The target is a DUF1542 domain-containing protein from Staphylococcus epidermidis, and the sequence used here may be a single domain of it. Its binding site is largely helical, mixing acidic, basic and polar side chains with a few hydrophobic ones.

Target sequence: SGASTAKCEGREGVENKGNEEINDIEKRGDASNDEKEEGIKRVSGELGRVEGEINGEDRREGVKNMKEDGITCLSGINGQVVEKEWGRN

Starting binder, a 118-residue nanobody: QVQLQESGGGLVQPGGSLRLSCAASGSTLSGNRVGWYRQVPGKERELVATITSNGGTDFADSARGRFTISRGNAKNTVYLQMNNLKPEDTAVYYCWSLELRGGGRRTWGQGTQVTVSS

Here is the predicted structure of the unmutated complex.
Amino acid sequence: SGASTAKCEGREGVENKGNEEINDIEKRGDASNDEKEEGIKRVSGELGRVEGEINGEDRREGVKNMKEDGITCLSGINGQVVEKEWGRN
Amino acid sequence: QVQLQESGGGLVQPGGSLRLSCAASGSTLSGNRVGWYRQVPGKERELVATITSNGGTDFADSARGRFTISRGNAKNTVYLQMNNLKPEDTAVYYCWSLELRGGGRRTWGQGTQVTVSS
């Protein structure tokens, strides 16, 4: 069905993006291991949040919107890896 | 809770090869990011290789082209094939597993020693 297919595609899309962000974070030469682990924690948390919303959404357009919002949020996490507030929450 | 046990370490001459294994128990590695870090005494652990939840692989620059990583999810095991070893690869190698949605916590194995002696 369209809604079931959309949920699978949405979850896969945000999972792929999450994996990409974690790969990038792990290779940051300007970040300590502690800063990397905190960034990875934030990616994992955001991924779980977005996938939970996708699983609960019954409409195809809603799933698409949640995927796009999640990808945007995930993309920002890597840029914040060395910010003191992020590493010191 | 997953528990990880590394094996396959040892002493090898430069240019040699080793295959490290990481066997999991208590839970499946399926769906996890899994990989290897290594540590020289007195230094932070450093990334060696990753295999992602969907089968993608990534490597530190020092390992790219010489190491490969694979998983046997039916065996709940991940392998690191290390070729063309150099003295600089001498370290304790740690397997790790990361649940992508599990709060970002890594589980670490106890480590296996790899020594490359000229």

Residues are numbered sequentially along each chain, without an antibody numbering scheme. Nothing here has been tested in the laboratory: all structures and effects on binding are computed.

In the starting model, the binder's CDR1 and CDR2 loops meet the target from Glu15 to Lys27, its framework touches target Glu26 and Asn33, and CDR3 reaches across to target Ser44, Leu47 and Glu51. Each variant changes the running best, initially the starting design, and is compared with it. All substitutions are in the binder.

## Variant 1: Position 106

Arg106→Asn, in CDR3, is predicted to destabilize the complex. The arginine forms salt bridges with target Glu26 and Glu37, whereas the variant cannot be placed reliably on the target. Asparagine is shorter and neutral, so it probably cannot satisfy this acidic pair.

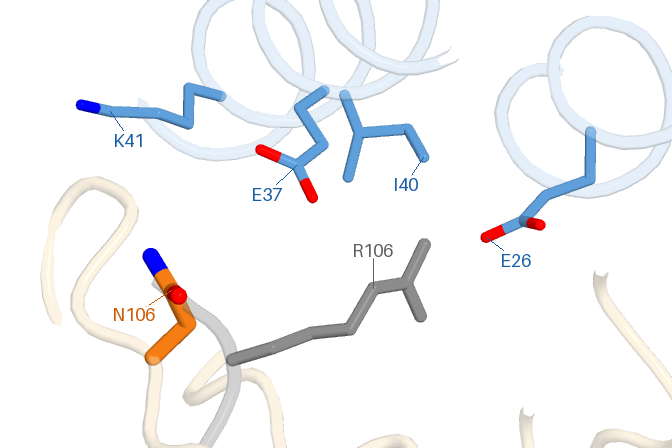
Arg106→Asn near target Glu26 and Glu37, with the old side chain in gray, the new one in orange and target residues in blue. Throughout, dashed lines are the polar contacts of just the one model drawn; the text counts only contacts that most of the models share.

## Variant 2: Position 100

Leu100→Tyr, also in CDR3, is expected to hurt binding. Leucine rests against target Glu15 and Leu47, and its backbone hydrogen-bonds to target Ser44. With tyrosine, the binding mode becomes uncertain. A rigid ring may fit poorly in the space leucine fills.

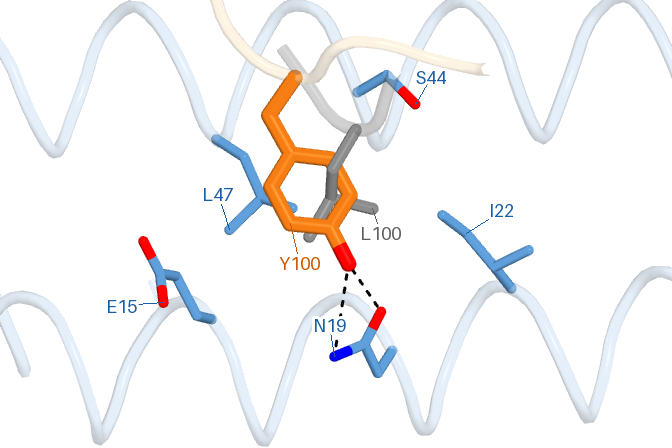
Leu100→Tyr among target Glu15, Ile22, Ser44 and Leu47.

## Variant 3: Positions 50, 100, 101 and 104

Thr50→Asp in CDR2, with Leu100→Phe, Arg101→Ser and Gly104→Leu in CDR3, is predicted to destabilize the complex severely. Thr50 only grazes target Asn23, but Arg101 pairs with target Glu15 and Glu51, and the backbones of Gly104 and Leu100 bond to target Ser44. No dependable arrangement emerges for the variant, and the loss cannot be assigned to any one substitution.

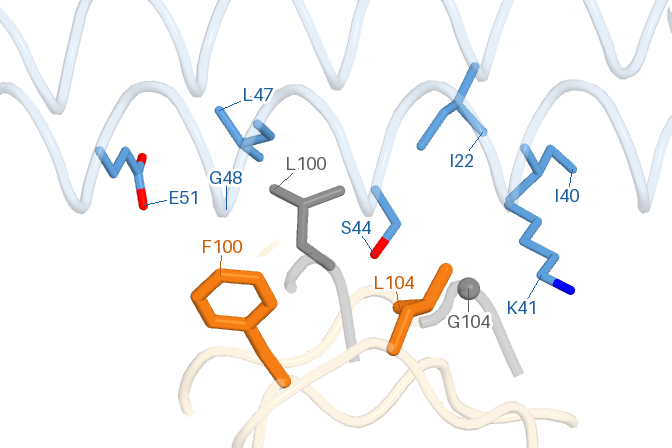
Leu100→Phe and Gly104→Leu near target Ile40, Ser44 and Leu47, with the variant overlaid on the earlier design's pose.

## Variant 4: Position 100

With Leu100→Trp, the complex is predicted to be less stable. The model no longer settles on a clear orientation, so nothing can be said to replace leucine's contacts with target Glu15 and Leu47. As with tyrosine, a large aromatic side chain seems ill suited to this spot.

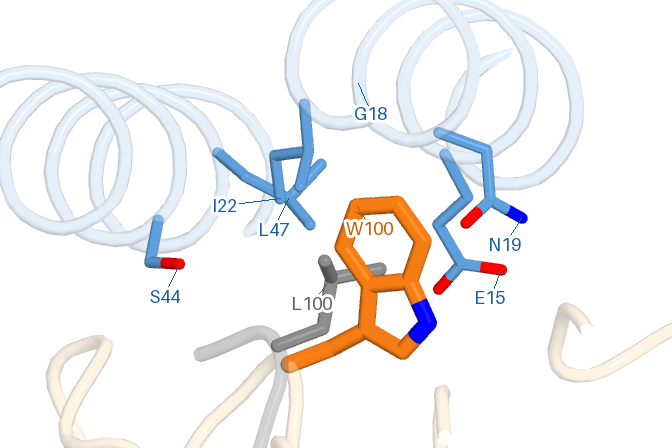
Leu100→Trp beside target Glu15, Asn19, Ile22 and Leu47.

## Variant 5: Positions 50, 53, 96 and 100

Thr50→Tyr and Ser53→Gln in CDR2, together with Trp96→Gln and Leu100→Ser in CDR3, are expected to hurt. Thr50 and Trp96 hardly touch the target, while Ser53 hydrogen-bonds to target Glu15 and Asn19. The new contacts are too uncertain to read. Losing leucine's hydrophobic surface is one plausible cause, though it is not tested separately here.

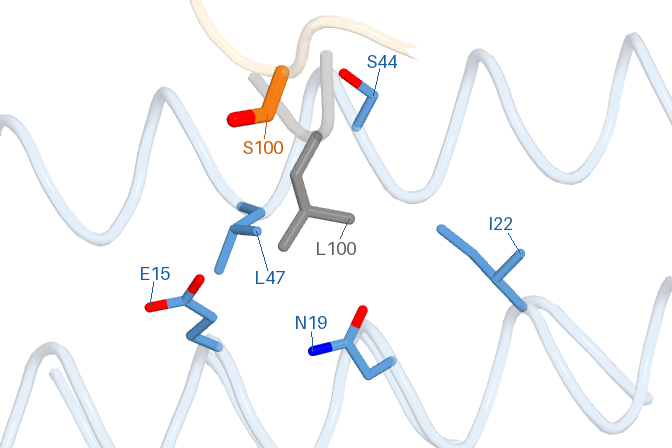
Leu100→Ser near target Glu15, Ser44 and Leu47, superimposed on the earlier design's pose.

## Variant 6: Position 103

The CDR3 substitution Gly103→Tyr is predicted to destabilize the complex. Gly103 bonds to target Ser44 through its backbone, and the variant has no well-defined placement. Glycine allows backbone angles that other residues disfavor, which this loop may need.

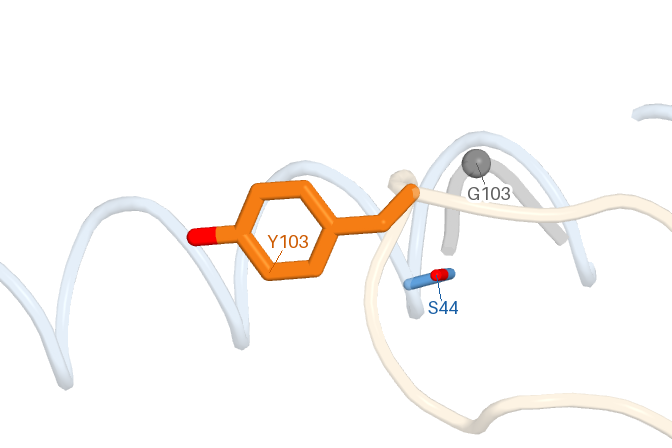
Gly103→Tyr and target Ser44, with the variant laid over the earlier design's pose.

## Variant 7: Position 100

Leu100→Ile is expected to hurt binding. Isoleucine keeps the contact with target Leu47 and the backbone bond to target Ser44, but touches target Ile22 in place of Glu15. Elsewhere, binder Ser53 loses its hydrogen bond to target Asn19, and binder Arg101 stops packing against target Glu51. The two side chains are isomers, so branching closer to the backbone may be enough to disturb neighboring contacts.

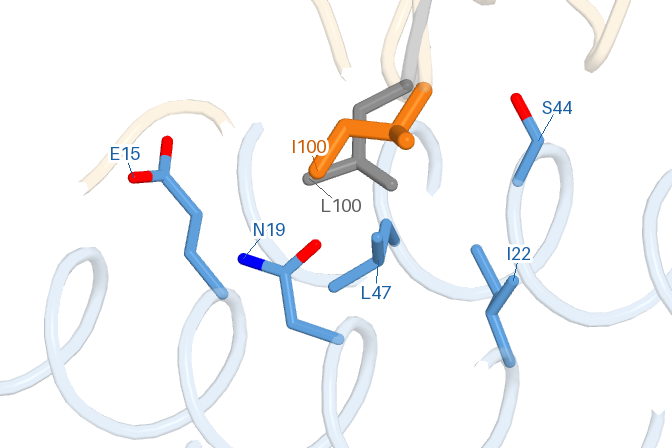
Leu100→Ile among target Glu15, Ile22, Ser44 and Leu47.

## Variant 8: Positions 50, 54, 58 and 102

Combining Thr50→Pro, Asn54→Lys and Asp58→Arg in CDR2 with Gly102→Phe in CDR3 is predicted to destabilize the complex. In the running best, Asn54 hydrogen-bonds to target Asn16, Asp58 forms a salt bridge with target Lys27, and Gly102 brushes target Ser44. The variant's position on the target is unresolved. Arginine would bring positive charge toward Lys27 and proline could strain the backbone, but their effects cannot be separated.

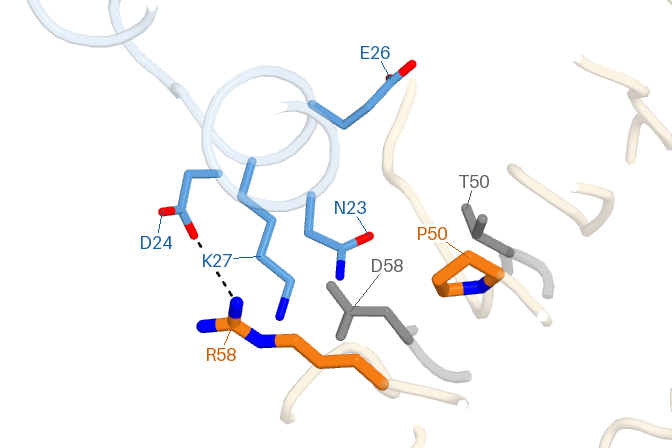
Asp58→Arg and Thr50→Pro near target Asn23, Glu26 and Lys27.

## Variant 9: Position 100

For Leu100→Val, the prediction is a less stable complex. Valine is shorter than leucine and may not span the gap between target Glu15 and Leu47, although the model gives no reliable geometry to check. With larger, smaller and isomeric replacements all faring worse, leucine's particular shape appears to matter.

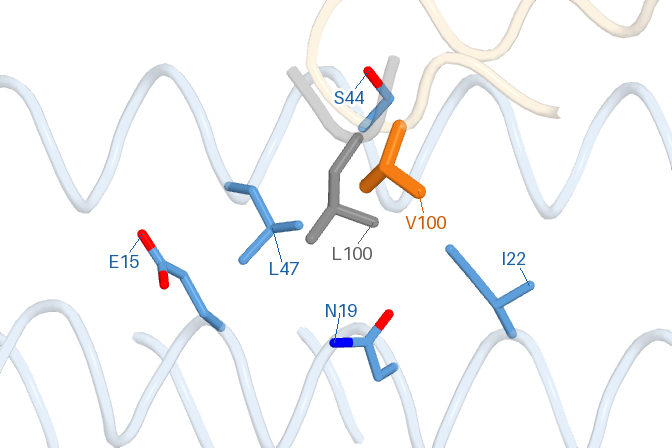
Leu100→Val near target Glu15, Ile22 and Leu47.

## Variant 10: Positions 52, 102, 104 and 106

Thr52→Leu in CDR2, plus Gly102→Lys, Gly104→Ser and Arg106→Lys in CDR3, is expected to hurt badly. Thr52 lies against target Asn19 in the running best, while the variant yields no trustworthy interface. Lysine keeps the charge of Arg106 but lacks the broad guanidinium group that may help it bridge target Glu26 and Glu37. Any of the other changes could also contribute.

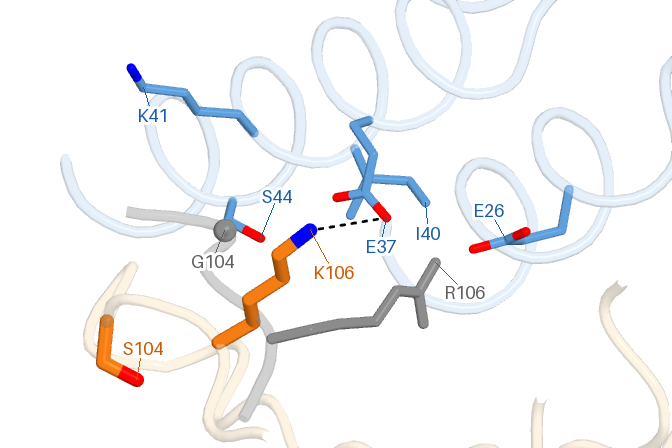
Arg106→Lys and Gly104→Ser near target Glu26, Glu37, Lys41 and Ser44.

## Variant 11: Position 104

On its own, Gly104→Ser is predicted to leave stability about the same. Serine gives up glycine's backbone bond to target Ser44 and only skims target Lys41 and Ser44. Meanwhile, the backbones of binder Glu99 and Gly102 gain bonds to Ser44, and that of binder Phe59 bonds to target Lys27. These gains may offset the loss, suggesting that position 104 can accept a side chain. The starting design remains the running best.

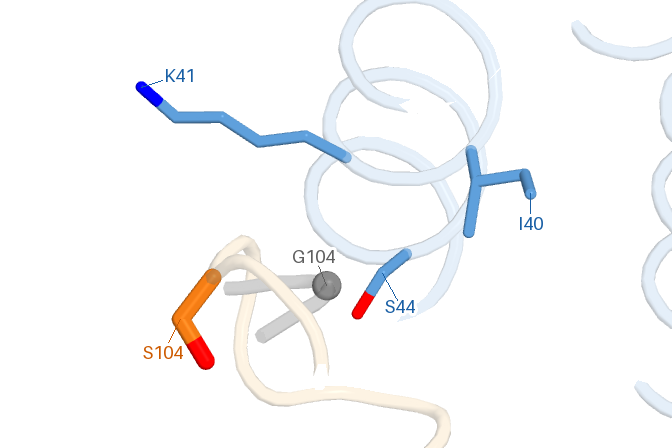
Gly104→Ser beside target Ile40, Lys41 and Ser44.

## Variant 12: Position 105

Arg105→Thr, in CDR3, is predicted to stabilize the complex. The arginine has no persistent contact with the target, and threonine makes only a glancing one with target Lys41, so the contacts do not explain the gain. A shorter, less flexible side chain might help order the loop. This variant becomes the running best, and Thr105 is carried forward.

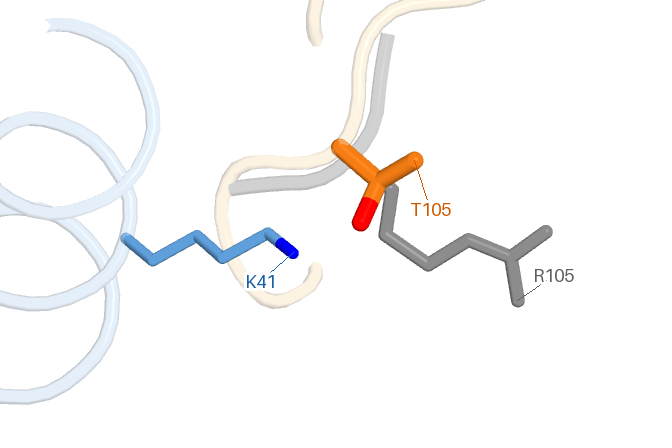
Arg105→Thr next to target Lys41.

## Variant 13: Positions 33, 53, 101 and 104

Arg33→Asn in CDR1, Ser53→Asn in CDR2, and Arg101→Thr and Gly104→Lys in CDR3 are together expected to help. Binder Asn33 keeps a hydrogen bond to target Asn19 but gives up arginine's contacts with target Ile22 and Asn23. Asn53 bonds to target Glu15 and Asn19, as serine did. Thr101 trades salt bridges with target Glu15 and Glu51 for packing against target Leu47 and Gly48.

Lys104 loses the backbone bond to target Ser44 and sits at the edge of the interface, while binder Glu99 gains such a bond. Binder Thr105 now packs against target Lys41, and binder Asp58 no longer rests on target Asn23. Close packing may be worth more here than exposed charge pairs, which compete with water, but no single substitution can take the credit. All four pass into the new running best.

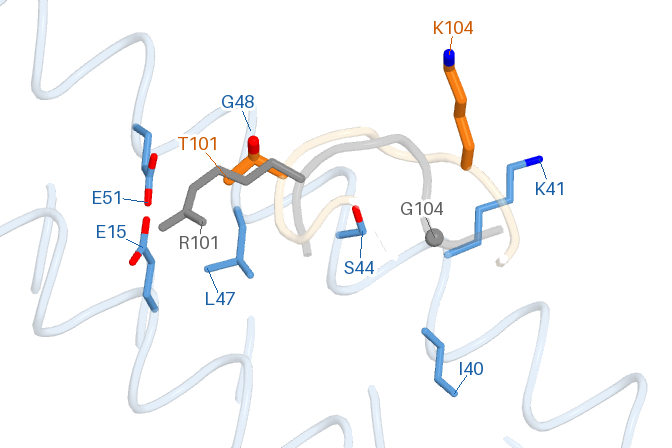
Arg101→Thr and Gly104→Lys near target Lys41, Ser44, Leu47, Gly48 and Glu51.

## Variant 14: Positions 33, 98, 99 and 102

Asn33→Asp in CDR1, with Leu98→Ile, Glu99→Gln and Gly102→Asp in CDR3, is predicted to destabilize the complex greatly. Beforehand, binder Asn33 bonds to target Asn19, Leu98 packs against target Ile40, and the backbones of Glu99 and Gly102 bond to target Ser44. Afterward, no convincing binding mode is found. Added negative charge near an acid-rich surface, or a reshaped CDR3, could be responsible.

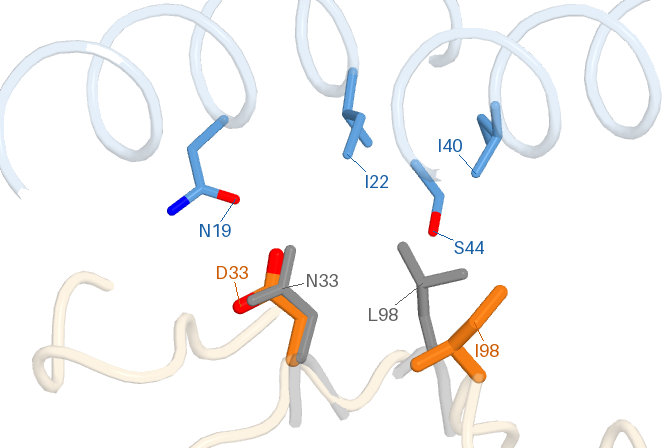
Leu98→Ile and Asn33→Asp near target Asn19, Ile22 and Ile40, overlaid on the earlier design's pose.

## Variant 15: Position 103

Gly103→Ser is expected to hurt binding substantially. Its backbone bond to target Ser44 survives, yet binder Thr105 no longer packs against target Lys41, nor framework Glu44 against target Asn33. These losses hint at a shift in how the nanobody sits. Since tyrosine also fares worse here, the loop probably depends on glycine's conformational freedom.

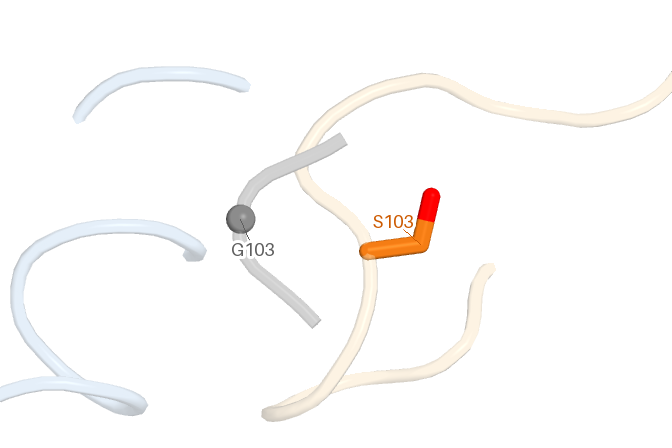
Gly103→Ser, with the old binder laid onto the new pose and no target residue close enough to draw.

## Variant 16: Positions 33, 53, 101 and 105

The reversions Asn33→Arg, Asn53→Ser and Thr105→Arg, along with Thr101→Ser, are predicted to destabilize the complex. Binder Arg33 regains target Ile22 and Asn23, Arg105 forms salt bridges with target Asp34 and Glu38, and Arg106 gains packing against target Glu37. Ser101 keeps target Leu47 and bonds to target Glu51, but loses target Gly48. Ser53 loses the bonds to target Glu15 and Asn19. These losses may outweigh the gains, though the contacts alone do not settle the cause. New salt bridges need not mean better predicted binding.

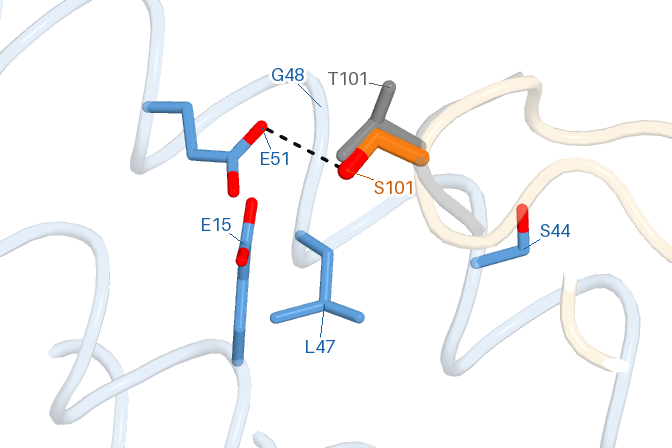
Thr101→Ser near target Leu47, Gly48 and Glu51.

## The resulting design

The overall best is variant 13, which carries Arg33→Asn, Ser53→Asn, Arg101→Thr, Gly104→Lys and Arg105→Thr. It is predicted to form a far more stable complex than the starting design, although confidence in its modelled interface is only moderate.

Final sequence: QVQLQESGGGLVQPGGSLRLSCAASGSTLSGNNVGWYRQVPGKERELVATITNNGGTDFADSARGRFTISRGNAKNTVYLQMNNLKPEDTAVYYCWSLELTGGKTRTWGQGTQVTVSS

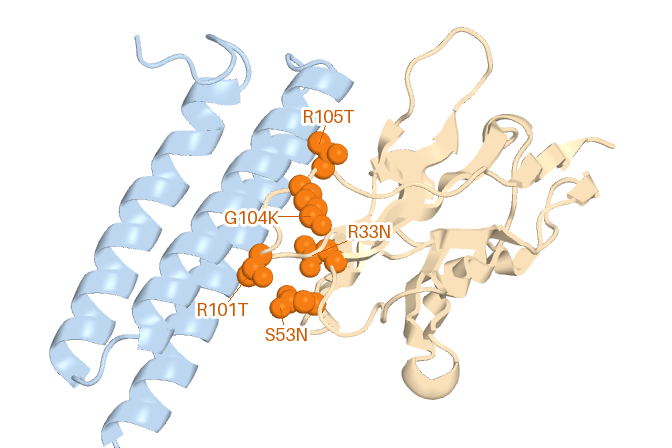
The whole final complex, with the target in pale blue, the binder in pale orange and the side chains that differ from the start as orange spheres.

## What this target wants from a binder

The predictions favor a CDR3 whose backbone hydrogen-bonds to target Ser44, with glycine kept at binder position 103. They favor leucine at 100, against target Glu15, Asn19 and Leu47, and arginine at 106, between target Glu26 and Glu37. Threonine is preferred to arginine at 105, while position 104 tolerates serine and, in combination, lysine.

Other preferences rest only on grouped substitutions: asparagines at binder positions 33 and 53 bonding to target Asn19, threonine at 101 against target Leu47 and Gly48, leucine at 98 against target Ile40, and aspartate at 58 opposite target Lys27. Framework Tyr37 and Leu47 also meet target Glu26, but were never varied.

The predictions argue against aromatic or β-branched residues at binder position 100, adding a side chain at 103, and a short neutral residue at 106. They also caution against adding salt bridges at the expense of existing packing and hydrogen bonds.